Target, an HTH domain-containing protein from Chitinophaga: MHAYKVIYHLKKISQSIGRTSTGTPKELAQKLNICERQVHRYIQLLKRLGSPIDYCRKRKSYYYKIKGHFSAEFTPFEEENTH

Starting nanobody (VHH): QVQLQESGGGLVQAGGSLRLSCAASERIPLGYTMGWFRQGPGKEREFAAAIQLIVGFTYYADSVKGRFTISRDNDKNTVYLQMNSLKPDDTAVYYCAAREPAGYEALLLPEGYGYWGQGTQVTVSS

Backbone model:
């Protein structure tokens, strides 16, 4: 069941990044009930999947970098029941 | 083997709209990106739009940004390209393609895409 857990967290984090509402890494970890190291791992995985993510200290949030040729969009979350 | 099939092309007046569809014959692996490339008369194949299938992050070429919208339907293994405010310069064969995960800059390059559809013609008249 680790794959479904990973997909769930990727979608939740990506949605929060799109709203620029993740909070700090510590706050995001608390919201998701995971450790900060896991947050960093998920952020790195999203980057490897093609998401142009950066962090803004002023807004206390991760956000999508939008260069002139790209925009960020996320798919609405759909709950997947596997049990 | 995954097969990609485009549909929805045709002839449309400038300013009009079309919606392209790309159906995959089977589920595309997690982490893949699907996208659209286009090749106009006498031109090289160029990137138009792409969407990351897990999280839905989207990418657009500057020439189509604001006019084209890419989306997906997970239940149907299908990706869509809604094309609005069409211009004669949008006339091209539109190809659906899919590729393994990569950083966003690599997603613009056709050589990284391992699966391609046969293409659908879009013609925009003056």
């Amino acid at each position: 069941m680790h794959a479904y857990k990973v997909i769930y967290h990727l979608k939740k984090i990506s949605q929060s990044i799109g709203r620029t509402s993740t909070g700090t890494p510590k706050e995001l970890a608390q919201k998701l009930n995971i450790c900060e190291r896991q947050v960093h791992r998920y952020i790195q995985l999203l980057k490897r999947l093609g998401s142009p993510i950066d962090y803004c200290r002023k807004r206390k949030s991760y956000y999508y970098k939008i260069k002139g040729h790209f925009s960020a969009e996320f798919t609405p979350f759909e709950e997947e029941n596997t049990h | 083997q995954v097969q990609l099939q485009e549909s929805g092309g045709g002839l449309v007046q400038a300013g009009g709209s079309l919606r392209l569809s790309c159906a995959a014959s089977e589920r595309i692996p997690l982490g893949y990106t699907m996208g659209w490339f286009r090749q106009g008369p006498g031109k090289e194949r160029e990137f138009a739009a792409a969407i990351q299938l897990i999280v839905g992050f989207t990418y657009y070429a500057d020439s189509v940004k604001g006019r084209f919208t890419i989306s997906r339907d997970n239940d149907k293994n299908t990706v869509y390209l809604q094309m609005n405010s069409l211009k004669p310069d949008d006339t091209a064969v539109y190809y659906c393609a899919a590729r393994e995960p990569a950083g966003y800059e690599a997603l613009l390059l056709p050589e990284g895409y391992g699966y391609w559809g046969q293409g659908t013609q879009v013609t925009v008249s003056s």

The target site combines helical residues, including Ile7, Leu10, Lys11, Ser14 and Leu46 to Leu49, with loops spanning Gly50 to Pro52 and Lys67 to Thr75. Numbering runs sequentially along each chain, without an antibody scheme. All structures and changes in binding described here are computed, and none is measured.

Every edit is made to the nanobody, on the best design so far, called the incumbent. The first incumbent is the starting design, which has no reliable placement on the target.

## Design 1

What does I54V + A102Y do, shortening a CDR2 side chain and enlarging one in CDR3, when neither has established contacts?

Result: The modelled interaction gets weaker. The nanobody remains unplaced, so contacts cannot explain why.

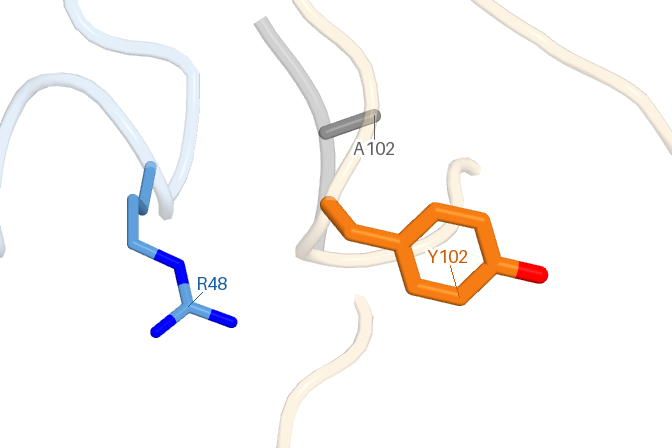
A102Y near target Arg48, with the old side chain gray, the new one orange and target residues blue. Each close-up shows one of several predicted models, with close polar atoms joined by dashes; the text follows the consensus of the predictions, so the two can differ.

## Design 2

Ile54 and CDR3 Tyr104 have no known partners yet. How does I54Y + Y104M fare?

Result: Adding one ring and removing another weakens the modelled interaction. There is still no dependable pose to interpret.

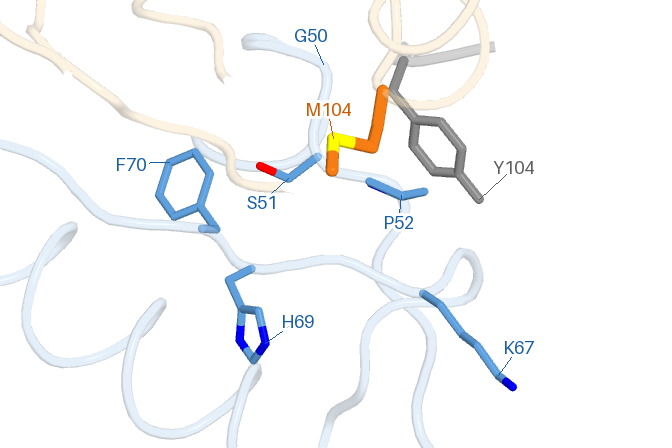
Y104M near target Gly50, Pro52, Lys67 and Phe70.

## Design 3

What follows from T58V + L108F, at CDR2 and CDR3 positions that also lack defined contacts?

Result: The modelled interaction gets stronger, and both edits are carried forward. A credible pose appears, with Phe108 against target Phe70 and Val58 grazing target Ser71 and Glu73 to Thr75. Extra nonpolar surface may help, though neither edit can be credited alone.

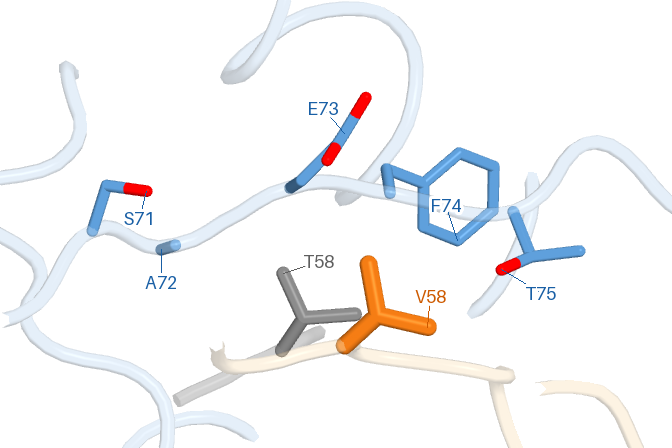
T58V beside target Ser71 to Thr75.

## Design 4

The incumbent's Tyr104 rests on target Pro52. What happens with Y104V?

Result: The modelled interaction becomes much weaker, and the pose is no longer reliable. Aromatic rings stack well on proline, and valine probably lacks the reach and flat face to substitute.

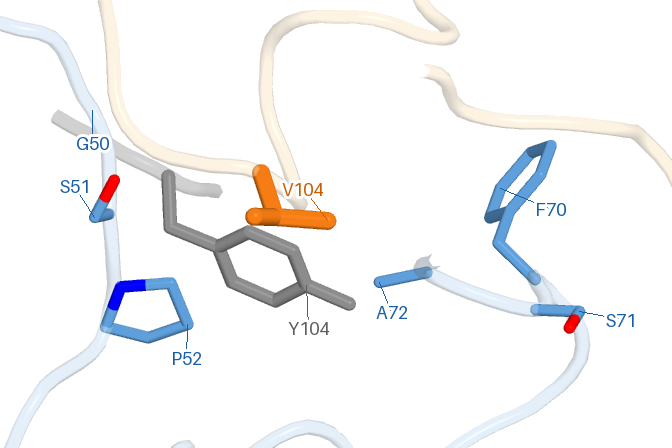
Y104V near target Pro52 and Phe70.

## Design 5

CDR1 Gly31 brushes target Leu49, while CDR2 Gly56 brushes target Glu73 to Thr75. What is the effect of G31Q + G56P?

Result: A far weaker modelled interaction follows, with no settled placement. Glycine permits close approach and unusual backbone angles, so either replacement could crowd the interface or distort a loop.

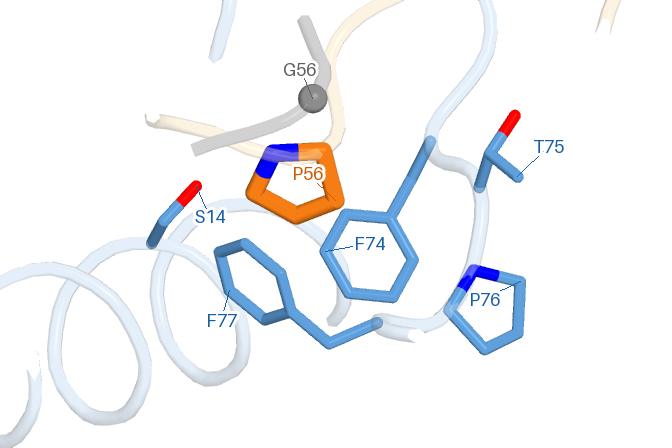
G56P near target Ser14 and Phe74 to Phe77.

## Design 6

In CDR2, Val55 contacts target Leu10, and Tyr59 lies against target Gly50, hydrogen bonding to its backbone. How does V55K + Y59L compare?

Result: The modelled interaction weakens sharply and the pose becomes uncertain. Lysine may bring an unwelcome charge to a nonpolar patch, while leucine offers neither tyrosine's ring nor its hydroxyl. Either could be responsible.

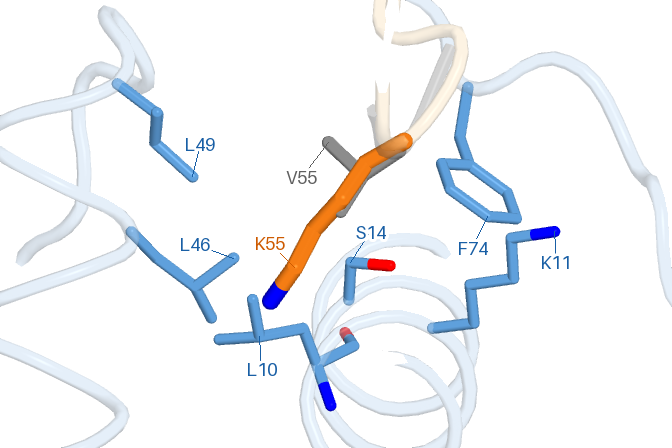
V55K, overlaid on the earlier pose, near target Leu10, Lys11 and Leu49.

## Design 7

Val58 lightly touches target Ser71 and Glu73 to Thr75, and Tyr104 sits on target Pro52. Where does V58I + Y104M lead?

Result: It gives a much weaker modelled interaction without a trustworthy pose. Losing the ring at 104 is the likelier cause, given Design 4, but Ile58 may contribute.

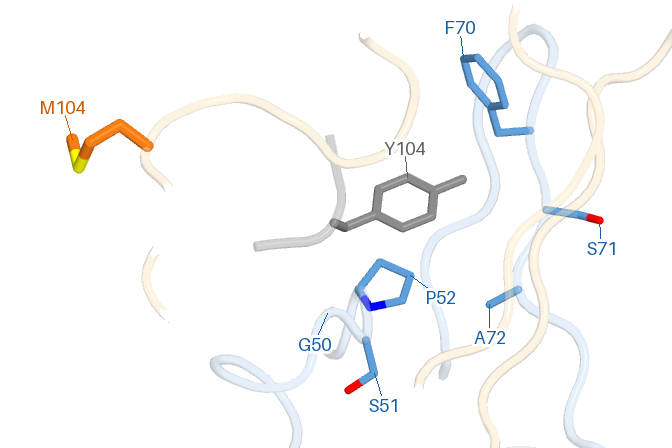
Y104M, overlaid on the earlier pose, near target Pro52 and Phe70.

## Design 8

Ile54 leans on target Leu49, and Tyr59 bonds to the backbone of target Gly50. What does I54L + Y59F change?

Result: The modelled interaction strengthens, making this the incumbent. Leu54 skims target Ile7 and Leu49, while Phe59 gives up the hydrogen bond but lies against target Gly50 and Phe70.

Elsewhere, Val55 gains contact with target Leu49, and target Lys67 meets the nanobody's Tyr104 and forms a salt bridge with its Glu105. The gain may reflect this wider adjustment.

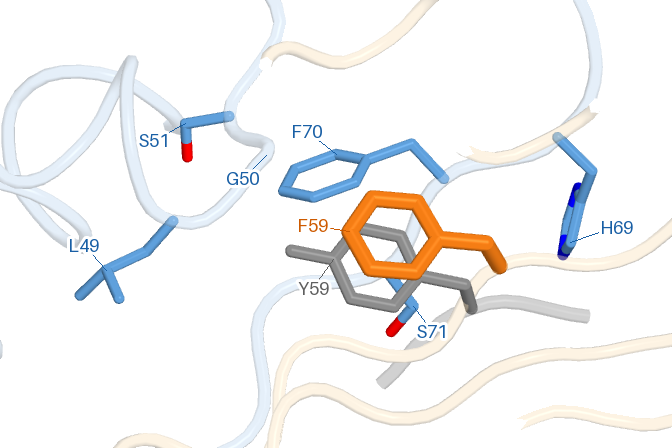
Y59F beside target Gly50 and Phe70.

## Design 9

Gly56 just reaches target Glu73. Tyr104 touches target Pro52 and Lys67, hydrogen bonding to the latter's backbone. What comes of G56A + Y104E?

Result: The modelled interaction is far weaker, and placement is uncertain. Glutamate would give up the ring's packing, although the added methyl at 56 could also interfere.

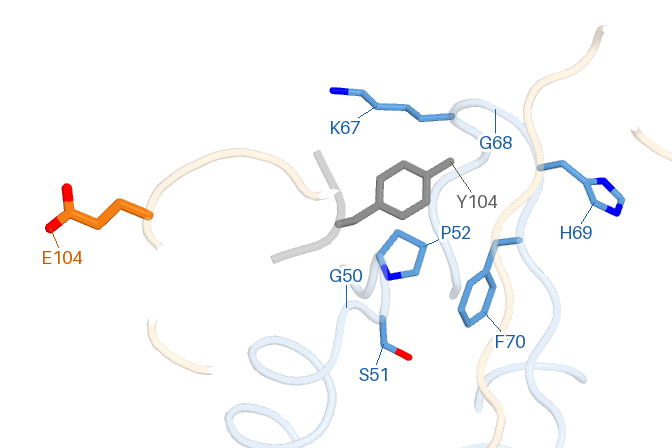
Y104E, overlaid on the earlier pose, near target Pro52 and Lys67.

## Design 10

The backbone of Ala102 hydrogen bonds to the backbones of target Arg48 and Gly50. How does A102V affect binding?

Result: The modelled interaction gets much weaker, leaving no dependable pose. Backbone bonds require close approach, which a bulkier side chain plausibly obstructs. That would also fit tyrosine's showing in Design 1.

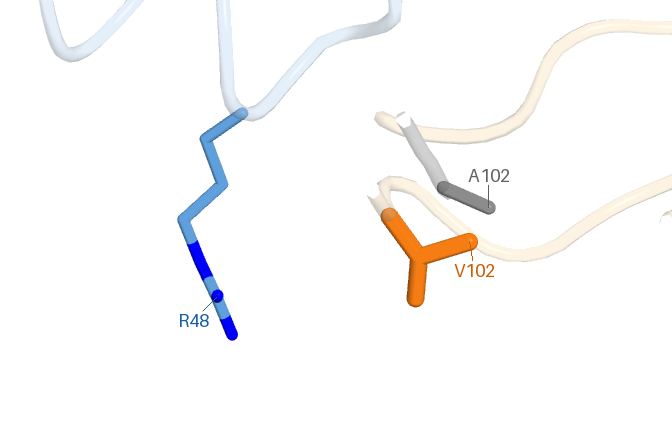
A102V beside target Arg48.

## Design 11

CDR3 Pro101 makes glancing contact with target Arg48. What happens with P101E?

Result: Despite the opposite charges, the modelled interaction weakens greatly and the pose turns unreliable. So light a contact hardly explains this; proline may instead shape the loop for its neighbour's backbone bonds.

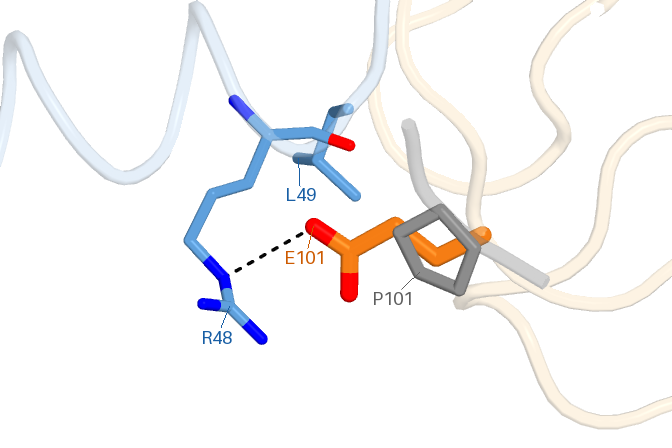
P101E near target Arg48 and Leu49.

## Design 12

Tyr104 still engages target Pro52 and Lys67. What does Y104E do alone?

Result: Again the modelled interaction is much weaker and the nanobody has no clear placement. This edit therefore suffices without G56A. Any attraction to the lysine apparently cannot replace the ring's packing.

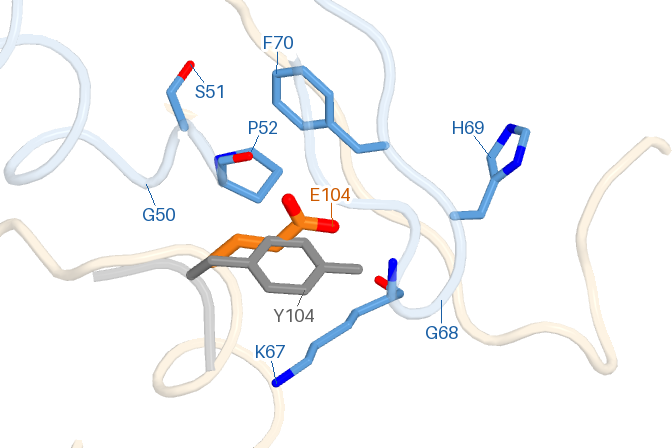
Y104E, overlaid on the earlier pose, near target Pro52, Lys67 and Phe70.

## Design 13

Gly56 grazes target Glu73, and CDR2 Phe57 nestles against target Leu46, Leu49, Ser51 and Phe74. How does G56S + F57Y fare?

Result: The modelled interaction gets weaker. Ser56 meets target Thr75, and Tyr57 hydrogen bonds to target Ser14 but leaves Leu49. Tyr104 also stops packing against target Lys67. The lost packing may outweigh the new bond.

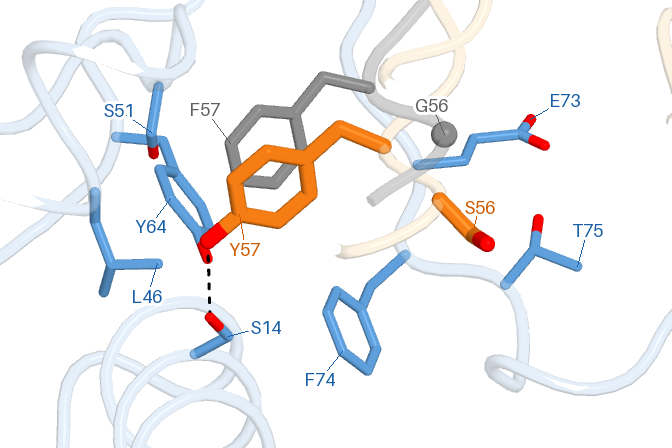
G56S + F57Y among target Ser14, Leu46, Phe74 and Thr75.

## Design 14

CDR3 Leu107 only brushes target Gly50. What follows from L107F?

Result: A weaker modelled interaction results. Phe107 presses more fully on Gly50, but Phe59 loses contact with that residue and Ala102 loses its backbone bond to target Arg48. The ring seems to displace its neighbours.

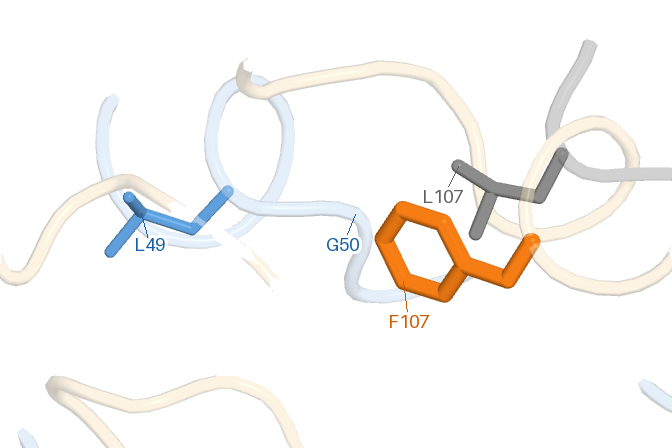
L107F beside target Leu49 and Gly50.

## Design 15

Val55 touches target Leu49 and Phe74, while Phe57 contacts both, plus target Leu46 and Ser51. What is the effect of V55M + F57W?

Result: The modelled interaction gets stronger, and both edits join the incumbent. Met55 reaches target Leu10 and Lys11. Trp57 hydrogen bonds to target Ser14 and covers Leu46 and Leu49 to Ser51. The nanobody's Lys65 also gains a bond to the backbone of target Gly68.

Methionine's reach and tryptophan's combination of a broad ring with a hydrogen bond donor may both help, but their shares are unknown.

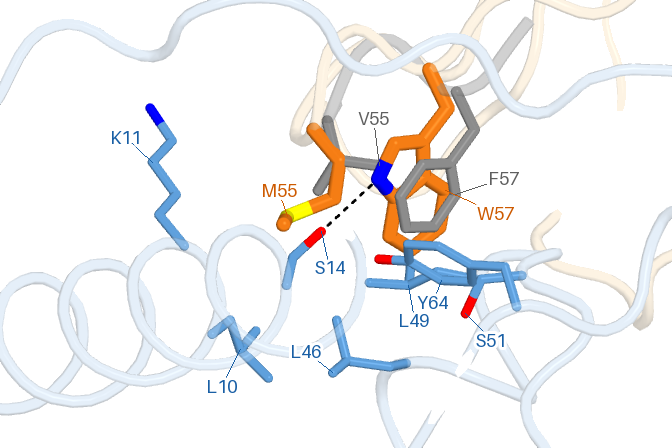
V55M + F57W among target Leu10, Lys11, Ser14, Leu46 and Leu49.

## Design 16

CDR2 Gln52 rests against target Leu49, and Phe108 now has no consistent partner. How does Q52L + F108Y compare?

Result: The modelled interaction weakens sharply, and the pose is in doubt. The contacts offer little explanation, though either original residue might support the nanobody's own loops.

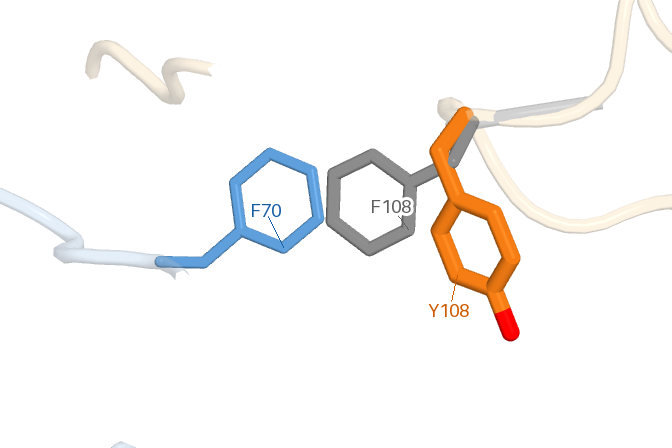
F108Y, overlaid on the earlier pose, near target Phe70.

## Design 17

Phe59 lies against target Phe70. What does F59Y do?

Result: The modelled interaction strengthens, and the edit is kept. Tyr59 regains the hydrogen bond to the backbone of target Gly50, the likely source of the gain. This suggests that Design 8 owed its improvement to I54L, although the surrounding residues have since changed.

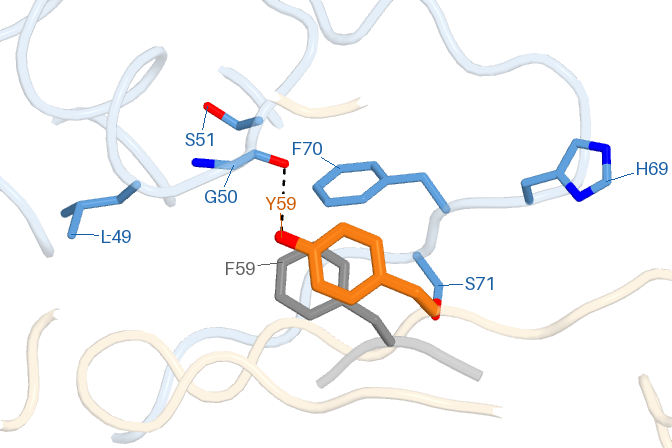
F59Y beside target Gly50 and Phe70.

## What this target wants

Design 17 is the best overall, carrying I54L + V55M + F57W + T58V + L108F. It has a confidently modelled interface and far stronger predicted binding than the start.

Final sequence: QVQLQESGGGLVQAGGSLRLSCAASERIPLGYTMGWFRQGPGKEREFAAAIQLLMGWVYYADSVKGRFTISRDNDKNTVYLQMNSLKPDDTAVYYCAAREPAGYEALFLPEGYGYWGQGTQVTVSS

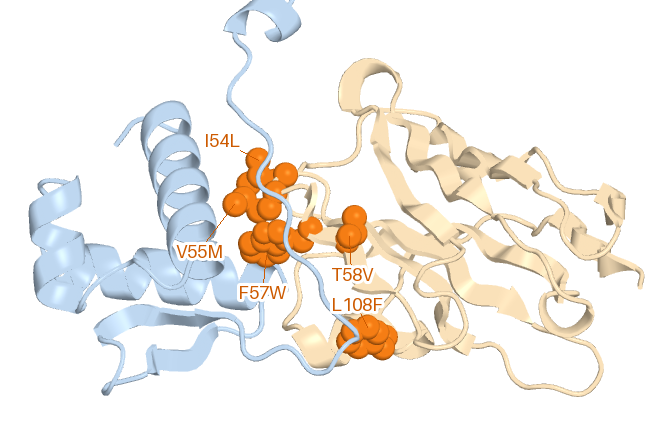
The final complex, with the target pale blue, the nanobody pale orange and side chains that differ from the start as orange spheres.

In CDR2, the predictions favor nonpolar side chains against the target's helices: Leu54 on Ile7, Met55 on Leu10 and Lys11, and Trp57 across Leu46 and Leu49, with a hydrogen bond to Ser14. These edits arrived in pairs, so their individual value is uncertain.

Around target Gly50, the predictions favor backbone hydrogen bonds, made by Tyr59 and a small Ala102, with Leu107 packed alongside. They also favor keeping Pro101 and an aromatic Tyr104 on target Pro52.

The clearest things to avoid, by these predictions, are extra bulk at 102 or 107, glutamate at 101 and loss of the ring at 104. Paired edits also caution against replacing Gly56 or Gln52, or putting lysine at 55.